The target is an acyltransferase from Wallemia mellicola.

Target sequence: MSLSYAEYHDERQLSDIMDLIDSELSEPYINMTYRYFLHTWPQLTFLAYDHTKAVGVVVCKQERHKSGLMRGYIAMLSVRSEYRKKGIATKLVRMAIDEMISTGAEEIILETEVDNNTSIAFYKRLGFMREKRLYRFYMNGKDAYRLCLPVSPNEDAYT

Starting nanobody, numbered sequentially along the chain: QVQLQESGGGLVQAGGSLRLSCAASGSVTSSDGMGWYRQAPGKQREFVAISDDQTIMYAGSVKGRFTISRDNAKNTVYLQMNSLEPEDTAVYYCNVLIGIRHYWGQGTQVTVSA

Folding the sequences together gives this model.
């Protein structure tokens, strides 16, 4: 096993991303969803490889929220089941967080199902806090938690 | 926050036509997806049609019979349903897709009698 990590930079990587995520989205709007993220924020998508095989991906966006804050958003995170519990998801998310902070994110958010204790524990270990509960957020009728990582002002870095 | 209001459902004989409309409020742009799903009794909600400013997509079962159109000035999407069959009977839901986020209307009933 030889893990490497890279930014999305080539449309040929799109099929690998779709294969990693495809069970979570219906076929007819998969292209539209991927175009939304990958055309506007290609630098916020990172892939993990075992040699030439894509084994994990994180897809993000960053835009100013109506509150005035620059908000990062983790939209999708997937790691192949046979590659889980090897730190791949942690590495992908840290790379995404670092890039969003470097481009001015003041907070980073995501949603996860309220009963997905594994996901909640994972993001809490990375510093995310539960912000609020979103009623019937998913198509299956389940609620989501919004998790938030506030980004401290870098006021002491160069003073 | 997106709020959606469907209208235009009803009872129609096979071979007939209906036109559904859905007005969206909130932050929806022309590059966001607007479309329709449907759910027949005892079945899962299924895709019907979706459009944005570059793309129109249809489910294979409705292609050639249904036409999606959009009035961006009114933030309204329409579904013209022609050559209706009893198998088209379902609750039709307006859908807005922003990234991965789906927003849903309350649904409008379409019933096609033999």
């Amino acid at each position: 096993m030889s893990l490497s990590y890279a930014e999305y930079h080539d449309e040929r990587q799109l099929s690998d991303i779709m294969d990693l995520i495809d069970s979570e989205l219906s076929e007819p709007y998969i292209n539209m969803t991927y175009r939304y993220f990958l055309h506007t924020w290609p630098q916020l998508t990172f892939l993990a490889y075992d040699h030439t095989k894509a084994v994990g991906v994180v897809v993000c966006k960053q835009e100013r929220h109506k509150s005035g804050l620059m908000r990062g958003y983790i939209a999708m995170l997937s790691v192949r089941s046979e590659y889980r519990k090897k730190g791949i998801a942690t590495k992908l998310v840290r790379m995404a967080i670092d890039e969003m902070i470097s481009t001015g994110a003041e907070e980073i958010i995501l949603e996860t199902e309220v009963d997905n204790n594994t996901s909640i524990a994972f993001y809490k270990r990375l510093g995310f806090m539960r912000e609020k509960r979103l009623y019937r957020f998913y198509m299956n009728g389940k609620d989501a938690y919004r998790l938030c990582l506030p980004v401290s002002p870098n006021e002491d870095a160069y003073t | 926050q997106v709020q959606l209001q469907e209208s235009g459902g009803g009872l129609v004989q096979a071979g007939g036509s209906l036109r559904l409309s859905c007005a969206a409020s909130g932050s929806v742009t022309s590059s966001d997806g607007m479309g329709w799903y449907r759910q027949a009794p005892g079945k899962q909600r299924e895709f019907v049609a979706i459009s944005d400013d570059q793309t129109i997509m249809y489910a294979g079962s409705v292609k050639g019979r249904f036409t999606i159109s959009r009035d961006n000035a009114k933030n309204t999407v329409y579904l013209q349903m022609n050559s209706l069959e009893p198998e088209d009977t379902a609750v039709y839901y307006c859908n807005v897709l922003i990234g991965i986020r789906h927003y849903w209307g309350q649904g409008t009933q379409v019933t096609v009698s033999a």

All structures and binding outcomes here were predicted by computer, and none was measured.

The first mutant was Ile50→Val + Gly99→Ser, and its predicted binding was much weaker than that of the starting design, which remained the incumbent. Binder Ile50, in CDR2, had rested against target Met32, while Gly99, in CDR3, had hydrogen-bonded through its backbone to target Thr33. The mutant could not be placed reliably on the target. Valine may have shortened the reach to Met32, or serine may have crowded the close backbone approach that glycine allows.

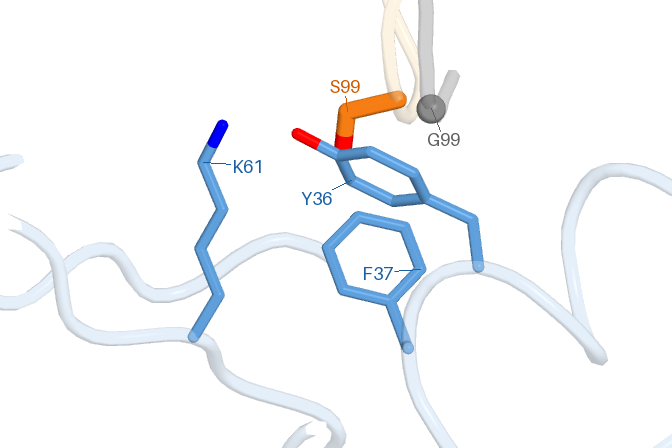
Gly99→Ser, laid onto the earlier design's pose near target Tyr36, Phe37 and Lys61, with the old side chain in gray, the new one in orange and target residues in blue. Dashes in these pictures mark polar contacts in a single prediction; the description keeps to bonds found in a majority of the models.

Gly99→Trp + His102→Leu, both in CDR3, was strongly disfavored by the calculation. His102 had only grazed target Met139, whereas Gly99 had supplied the hydrogen bond to Thr33. No dependable complex emerged. Replacing the smallest residue with the largest seemed the likelier cause, though the two substitutions were not separated.

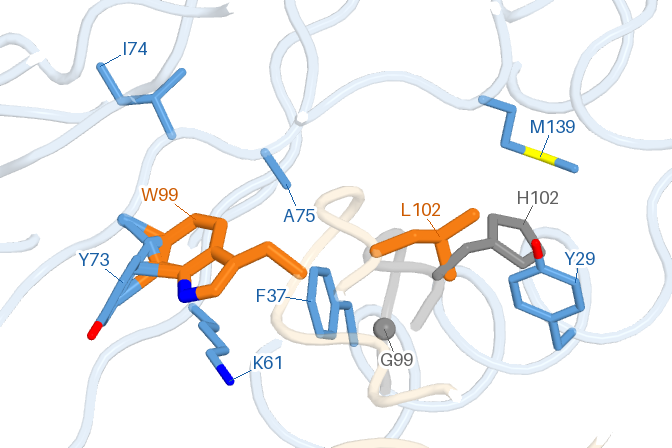
Gly99→Trp + His102→Leu, with target residues including Phe37, Lys61 and Met139.

With Gln54→Arg + Ile100→Val, predicted binding was far weaker, and the binding mode became uncertain. Gln54, in CDR2, had lain at the edge of target Arg35, so an arginine there could have met charge repulsion. Ile100, in CDR3, had packed against target Phe37, and valine, one carbon smaller, may have covered that ring less well.

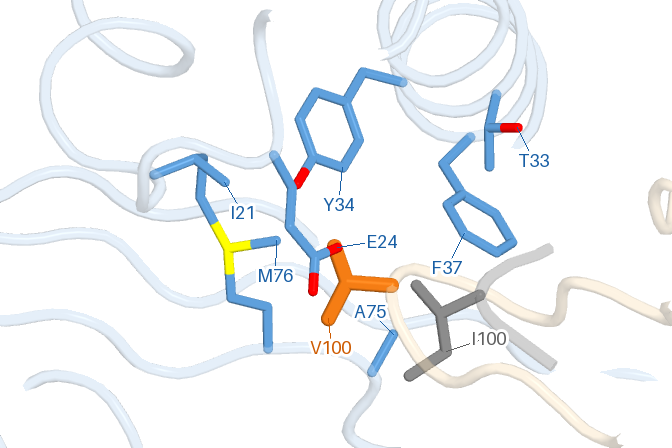
Ile100→Val, with target residues including Thr33, Phe37 and Met76.

Ser51→Met + Ile98→Phe gave weaker predicted binding. Both original residues had been marginal to the interface, with Ser51 of CDR2 brushing target Met32 and Ile98 of CDR3 brushing target Tyr36. Larger hydrophobic side chains might in principle have built on those contacts, but the mutant had no trustworthy pose. The old contacts did little to explain the loss.

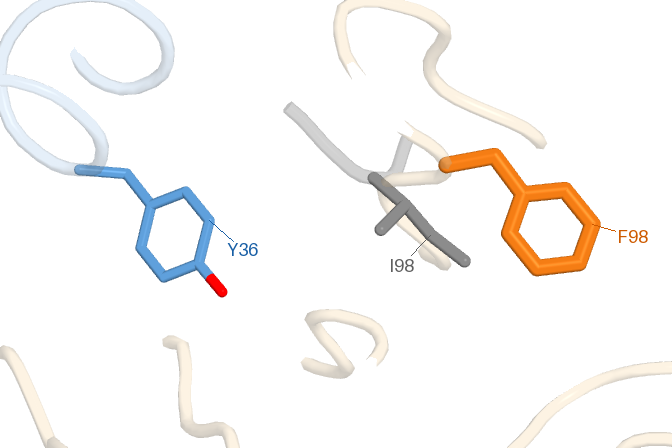
Ile98→Phe beside target Tyr36.

For Leu97→Thr + Arg101→Lys, the calculation returned much weaker binding and no clear placement. In CDR3, Leu97 had made slight contact with target Thr33, and Arg101 had lain against target Phe137. Lysine keeps the positive charge but lacks arginine's flat guanidinium group, which suits an aromatic neighbor. That difference may have mattered, as may the loss of leucine's hydrophobic bulk.

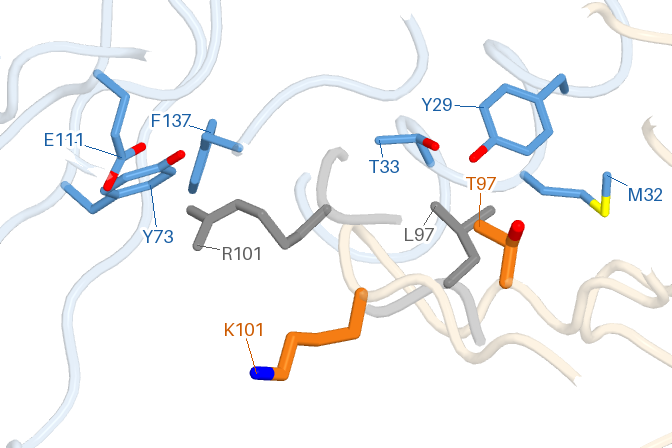
Leu97→Thr + Arg101→Lys, with target residues including Met32, Thr33 and Phe137.

Gly33→Gln + Leu97→Phe was disfavored by a wide margin. Binder Gly33, in CDR1, had just reached target Met32, and Leu97 had just reached target Thr33. Both substitutions added volume next to the same target helix. The resulting complex was too uncertain to read, so crowding was only a plausible explanation.

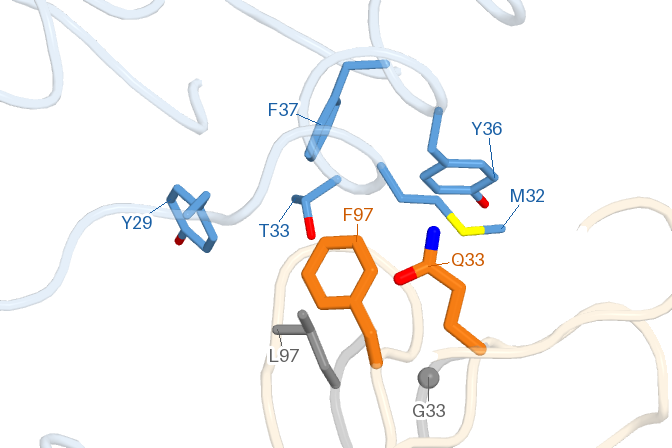
Gly33→Gln + Leu97→Phe, with target residues including Met32, Thr33 and Tyr36.

Next came Thr55→Leu + Ile98→Val, whose predicted binding was weaker. Thr55, in CDR2, had skimmed target Met32 and Arg35, and Ile98 had skimmed Tyr36. Leucine removed a hydroxyl group and enlarged the first side chain, while valine trimmed the second. The mutant found no convincing pose, and such light original contacts left the reason unclear.

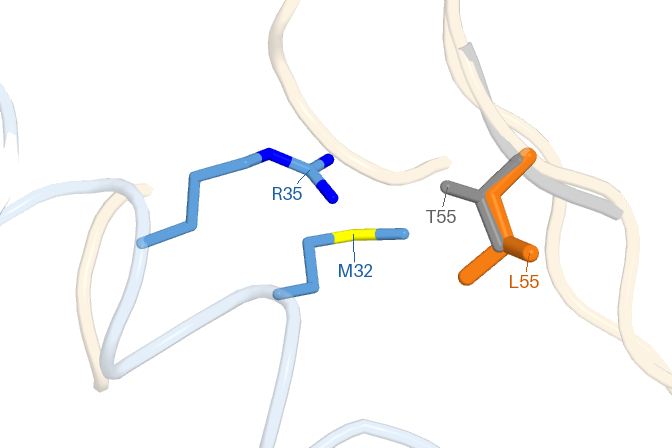
Thr55→Leu, laid onto the earlier design's pose beside target Met32 and Arg35.

Asp52→Lys + His102→Leu weakened predicted binding sharply. Asp52, in CDR2, had packed against target Met32 and formed a salt bridge with target Arg35, while His102 had been peripheral, near Met139. Lysine could have turned that attraction into repulsion, which would fit the lack of a settled pose. However, His102→Leu had now appeared in two disfavored mutants and could not be assumed harmless.

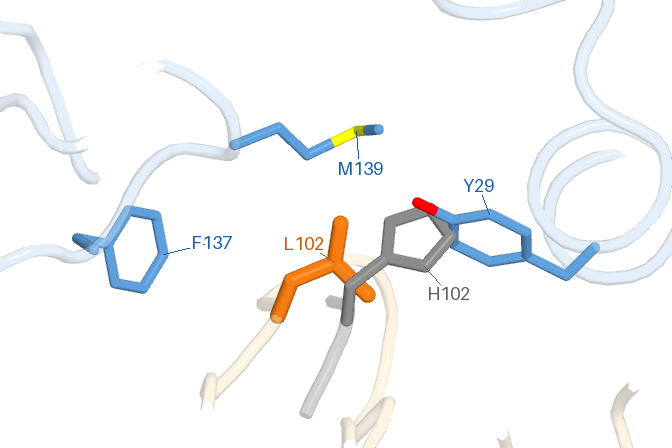
His102→Leu, with target Tyr29, Phe137 and Met139.

With Asp32→Leu + Ile98→Glu, predicted binding was much stronger, and this mutant became the incumbent. Binder Asp32, in CDR1, had made no consistent contact, whereas leucine there lightly touched target Tyr36. At position 98, glutamate turned isoleucine's glancing contact with Tyr36 into real packing and formed a salt bridge with Lys61, on a target strand. It also came close to the like charge of target Glu63. Elsewhere, binder Leu97 gained packing against target Met32.

The salt bridge offered an attractive explanation, since neither phenylalanine nor valine at position 98 could have made it. Still, the gain belonged to the pair of substitutions, and removing the charge at binder position 32 may also have helped.

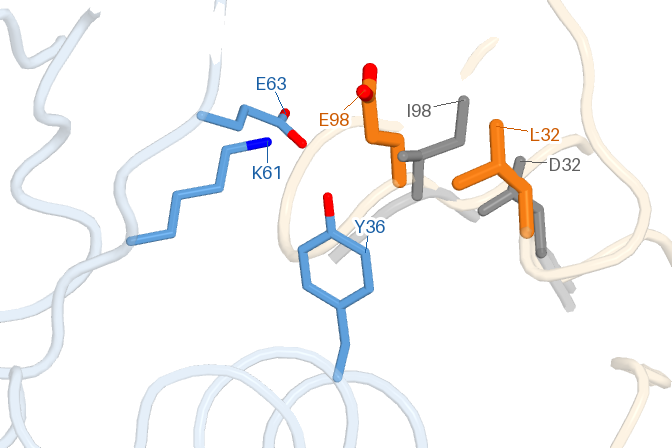
Asp32→Leu + Ile98→Glu, with target Tyr36, Lys61 and Glu63.

On this new background, Thr55→Tyr + Gly99→Ser was heavily disfavored by the calculation. Thr55 had been in faint contact with target Met32, and Gly99 had kept its backbone hydrogen bond to Thr33. The mutant's position on the target was unresolved. Serine at position 99 had now accompanied a large loss with two different partners, suggesting little room there, although the bulky tyrosine could have contributed.

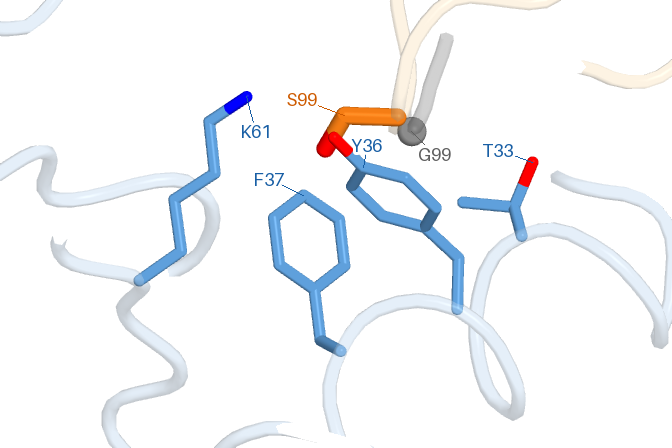
Gly99→Ser, laid onto the earlier design's pose near target Thr33, Tyr36, Phe37 and Lys61.

Ile50→Asp + Ile100→Pro bound far more weakly in the prediction and lacked a reliable pose. In the incumbent, Ile50 sat against target Ile30 and Met32, and Ile100 against target Tyr29 and Phe37. Aspartate brought a charge to the first hydrophobic patch. Proline offered less reach to the second and restricted the backbone immediately after Gly99. Either change could have disrupted the interface.

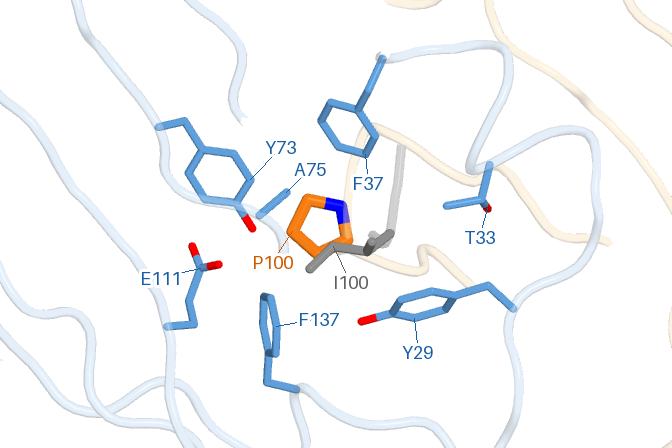
Ile100→Pro, laid onto the earlier design's pose, with target residues including Tyr29, Thr33 and Phe37.

The calculation gave Asp52→Asn + Thr55→Ser stronger binding, making it the incumbent, with Leu32 and Glu98 carried along. Asn52 packed against target Met32 as aspartate had, and Ser55 stayed as peripheral to Met32 as threonine had been. Leu97 lost its packing with that methionine. These contacts did not explain the improvement. The starting design's salt bridge between Asp52 and target Arg35 was already absent from the previous incumbent, so one possibility is that a neutral amide was easier to accommodate beside Met32 than an unpaired charge.

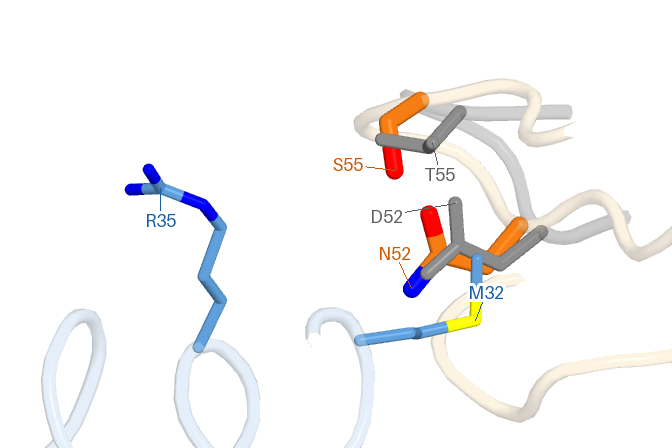
Asp52→Asn + Thr55→Ser, with target Met32 and Arg35.

Predicted binding for Gly99→Tyr + Arg101→Trp was much weaker than the incumbent's. The substitutions put large rings in place of the glycine bonded to target Thr33 and the arginine lying against target Phe137. Tryptophan can in principle stack with phenylalanine, but no credible complex was obtained. Any such benefit may have been overwhelmed by crowding at position 99.

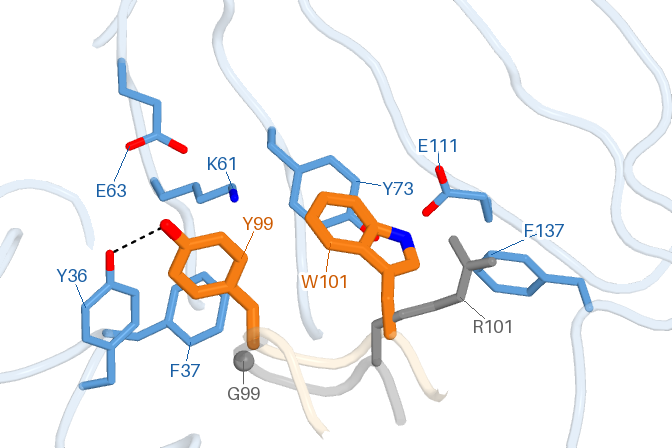
Gly99→Tyr + Arg101→Trp, with target residues including Tyr36, Phe37 and Phe137.

Leu32→Tyr + Gly99→Tyr was strongly disfavored, with no well-defined placement. Binder Leu32 had made only a light contact with target Tyr36, while Gly99 still held the backbone hydrogen bond to Thr33. Here Arg101 was intact, yet the loss was again large. That pointed toward the shared tyrosine at position 99, without clearing the one at position 32.

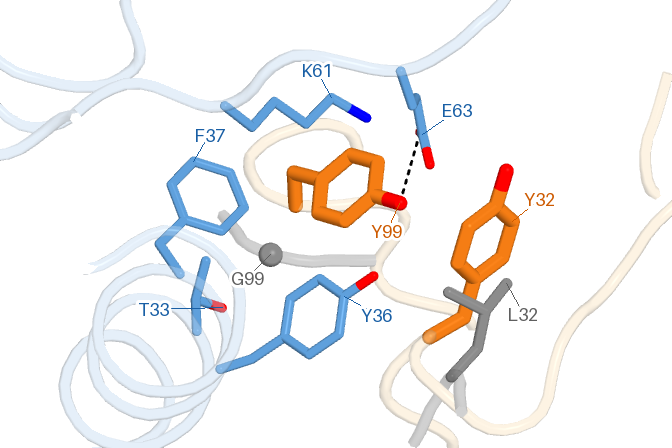
Leu32→Tyr + Gly99→Tyr, with target residues including Thr33, Tyr36 and Phe37.

For Ser31→Arg + Leu97→Glu, predicted binding was far weaker, and the incumbent stayed. Binder Ser31, in CDR1, had grazed target Tyr36, whereas the arginine lay against target Phe137. Leu97 had packed against target Ile30, whereas the glutamate packed against Met32 and hydrogen-bonded to both the backbone and the side chain of Thr33. The nanobody shifted on the target, and Ile100 lost its packing with Phe37. The new contacts apparently did not repay the hydrophobic packing given up, a reminder that added hydrogen bonds need not improve a design.

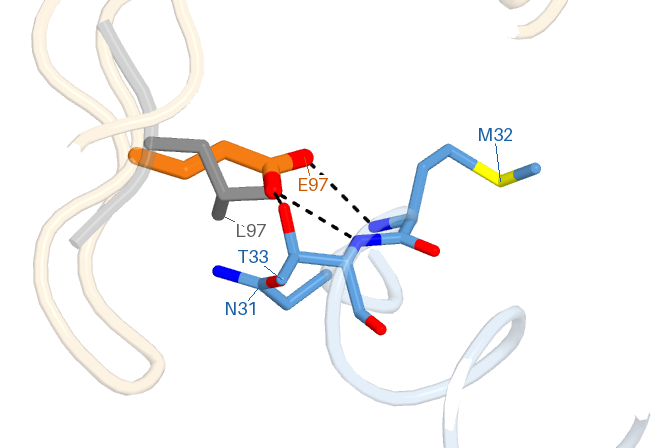
Leu97→Glu, with the old binder laid onto the new pose beside target Asn31, Met32 and Thr33.

The best design overall carried Asp32→Leu + Asp52→Asn + Thr55→Ser + Ile98→Glu. Its predicted binding was much stronger than that of the starting nanobody, and its interface was modelled with confidence.

Final sequence: QVQLQESGGGLVQAGGSLRLSCAASGSVTSSLGMGWYRQAPGKQREFVAISNDQSIMYAGSVKGRFTISRDNAKNTVYLQMNSLEPEDTAVYYCNVLEGIRHYWGQGTQVTVSA

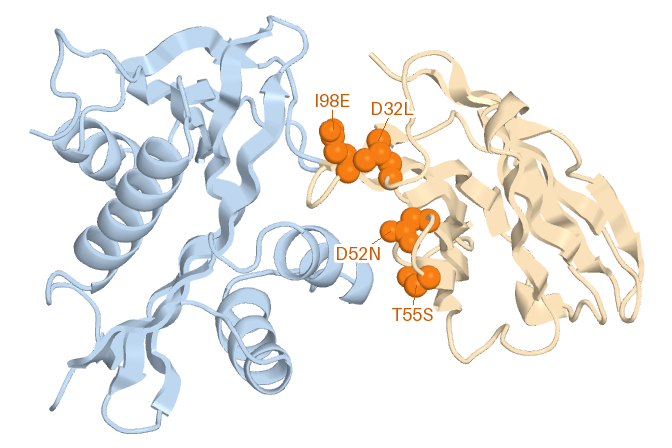
The whole final complex, with the target in pale blue, the binder in pale orange and the side chains that differ from the start as orange spheres.

The predictions favored a binder that covers the target's hydrophobic stretch around Ile30 and Met32. Framework Phe47 and CDR3 Leu97 lay against Ile30, Ile50 against both residues, Asn52 against Met32, and Met57 against Asn31 and Met32. Mutants that shrank Ile50 or gave it a charge were disfavored, as were those with threonine, phenylalanine or glutamate at position 97. Neutral asparagine at 52 with a small serine at 55 was preferred, whereas mutants with lysine at 52 or a bulky residue at 55 fared worse.

In CDR3, the favored arrangement was a glutamate at 98 to pair with target Lys61, even with Glu63 nearby, and it arrived together with leucine at binder position 32. It continued with a glycine at 99 for the backbone hydrogen bond to Thr33, an isoleucine at 100 against Tyr29 and Phe37, and an arginine at 101 against Phe137. Framework Trp104 completed the interface at target Met139.

Every substitution was tested in a pair, so these preferences for single positions remain inferences. The most consistent was to leave Gly99 alone, since every mutant with a side chain there had much weaker predicted binding. The predictions also argued against shortening Ile100, replacing Arg101, or gaining polar contacts at the expense of the existing hydrophobic fit.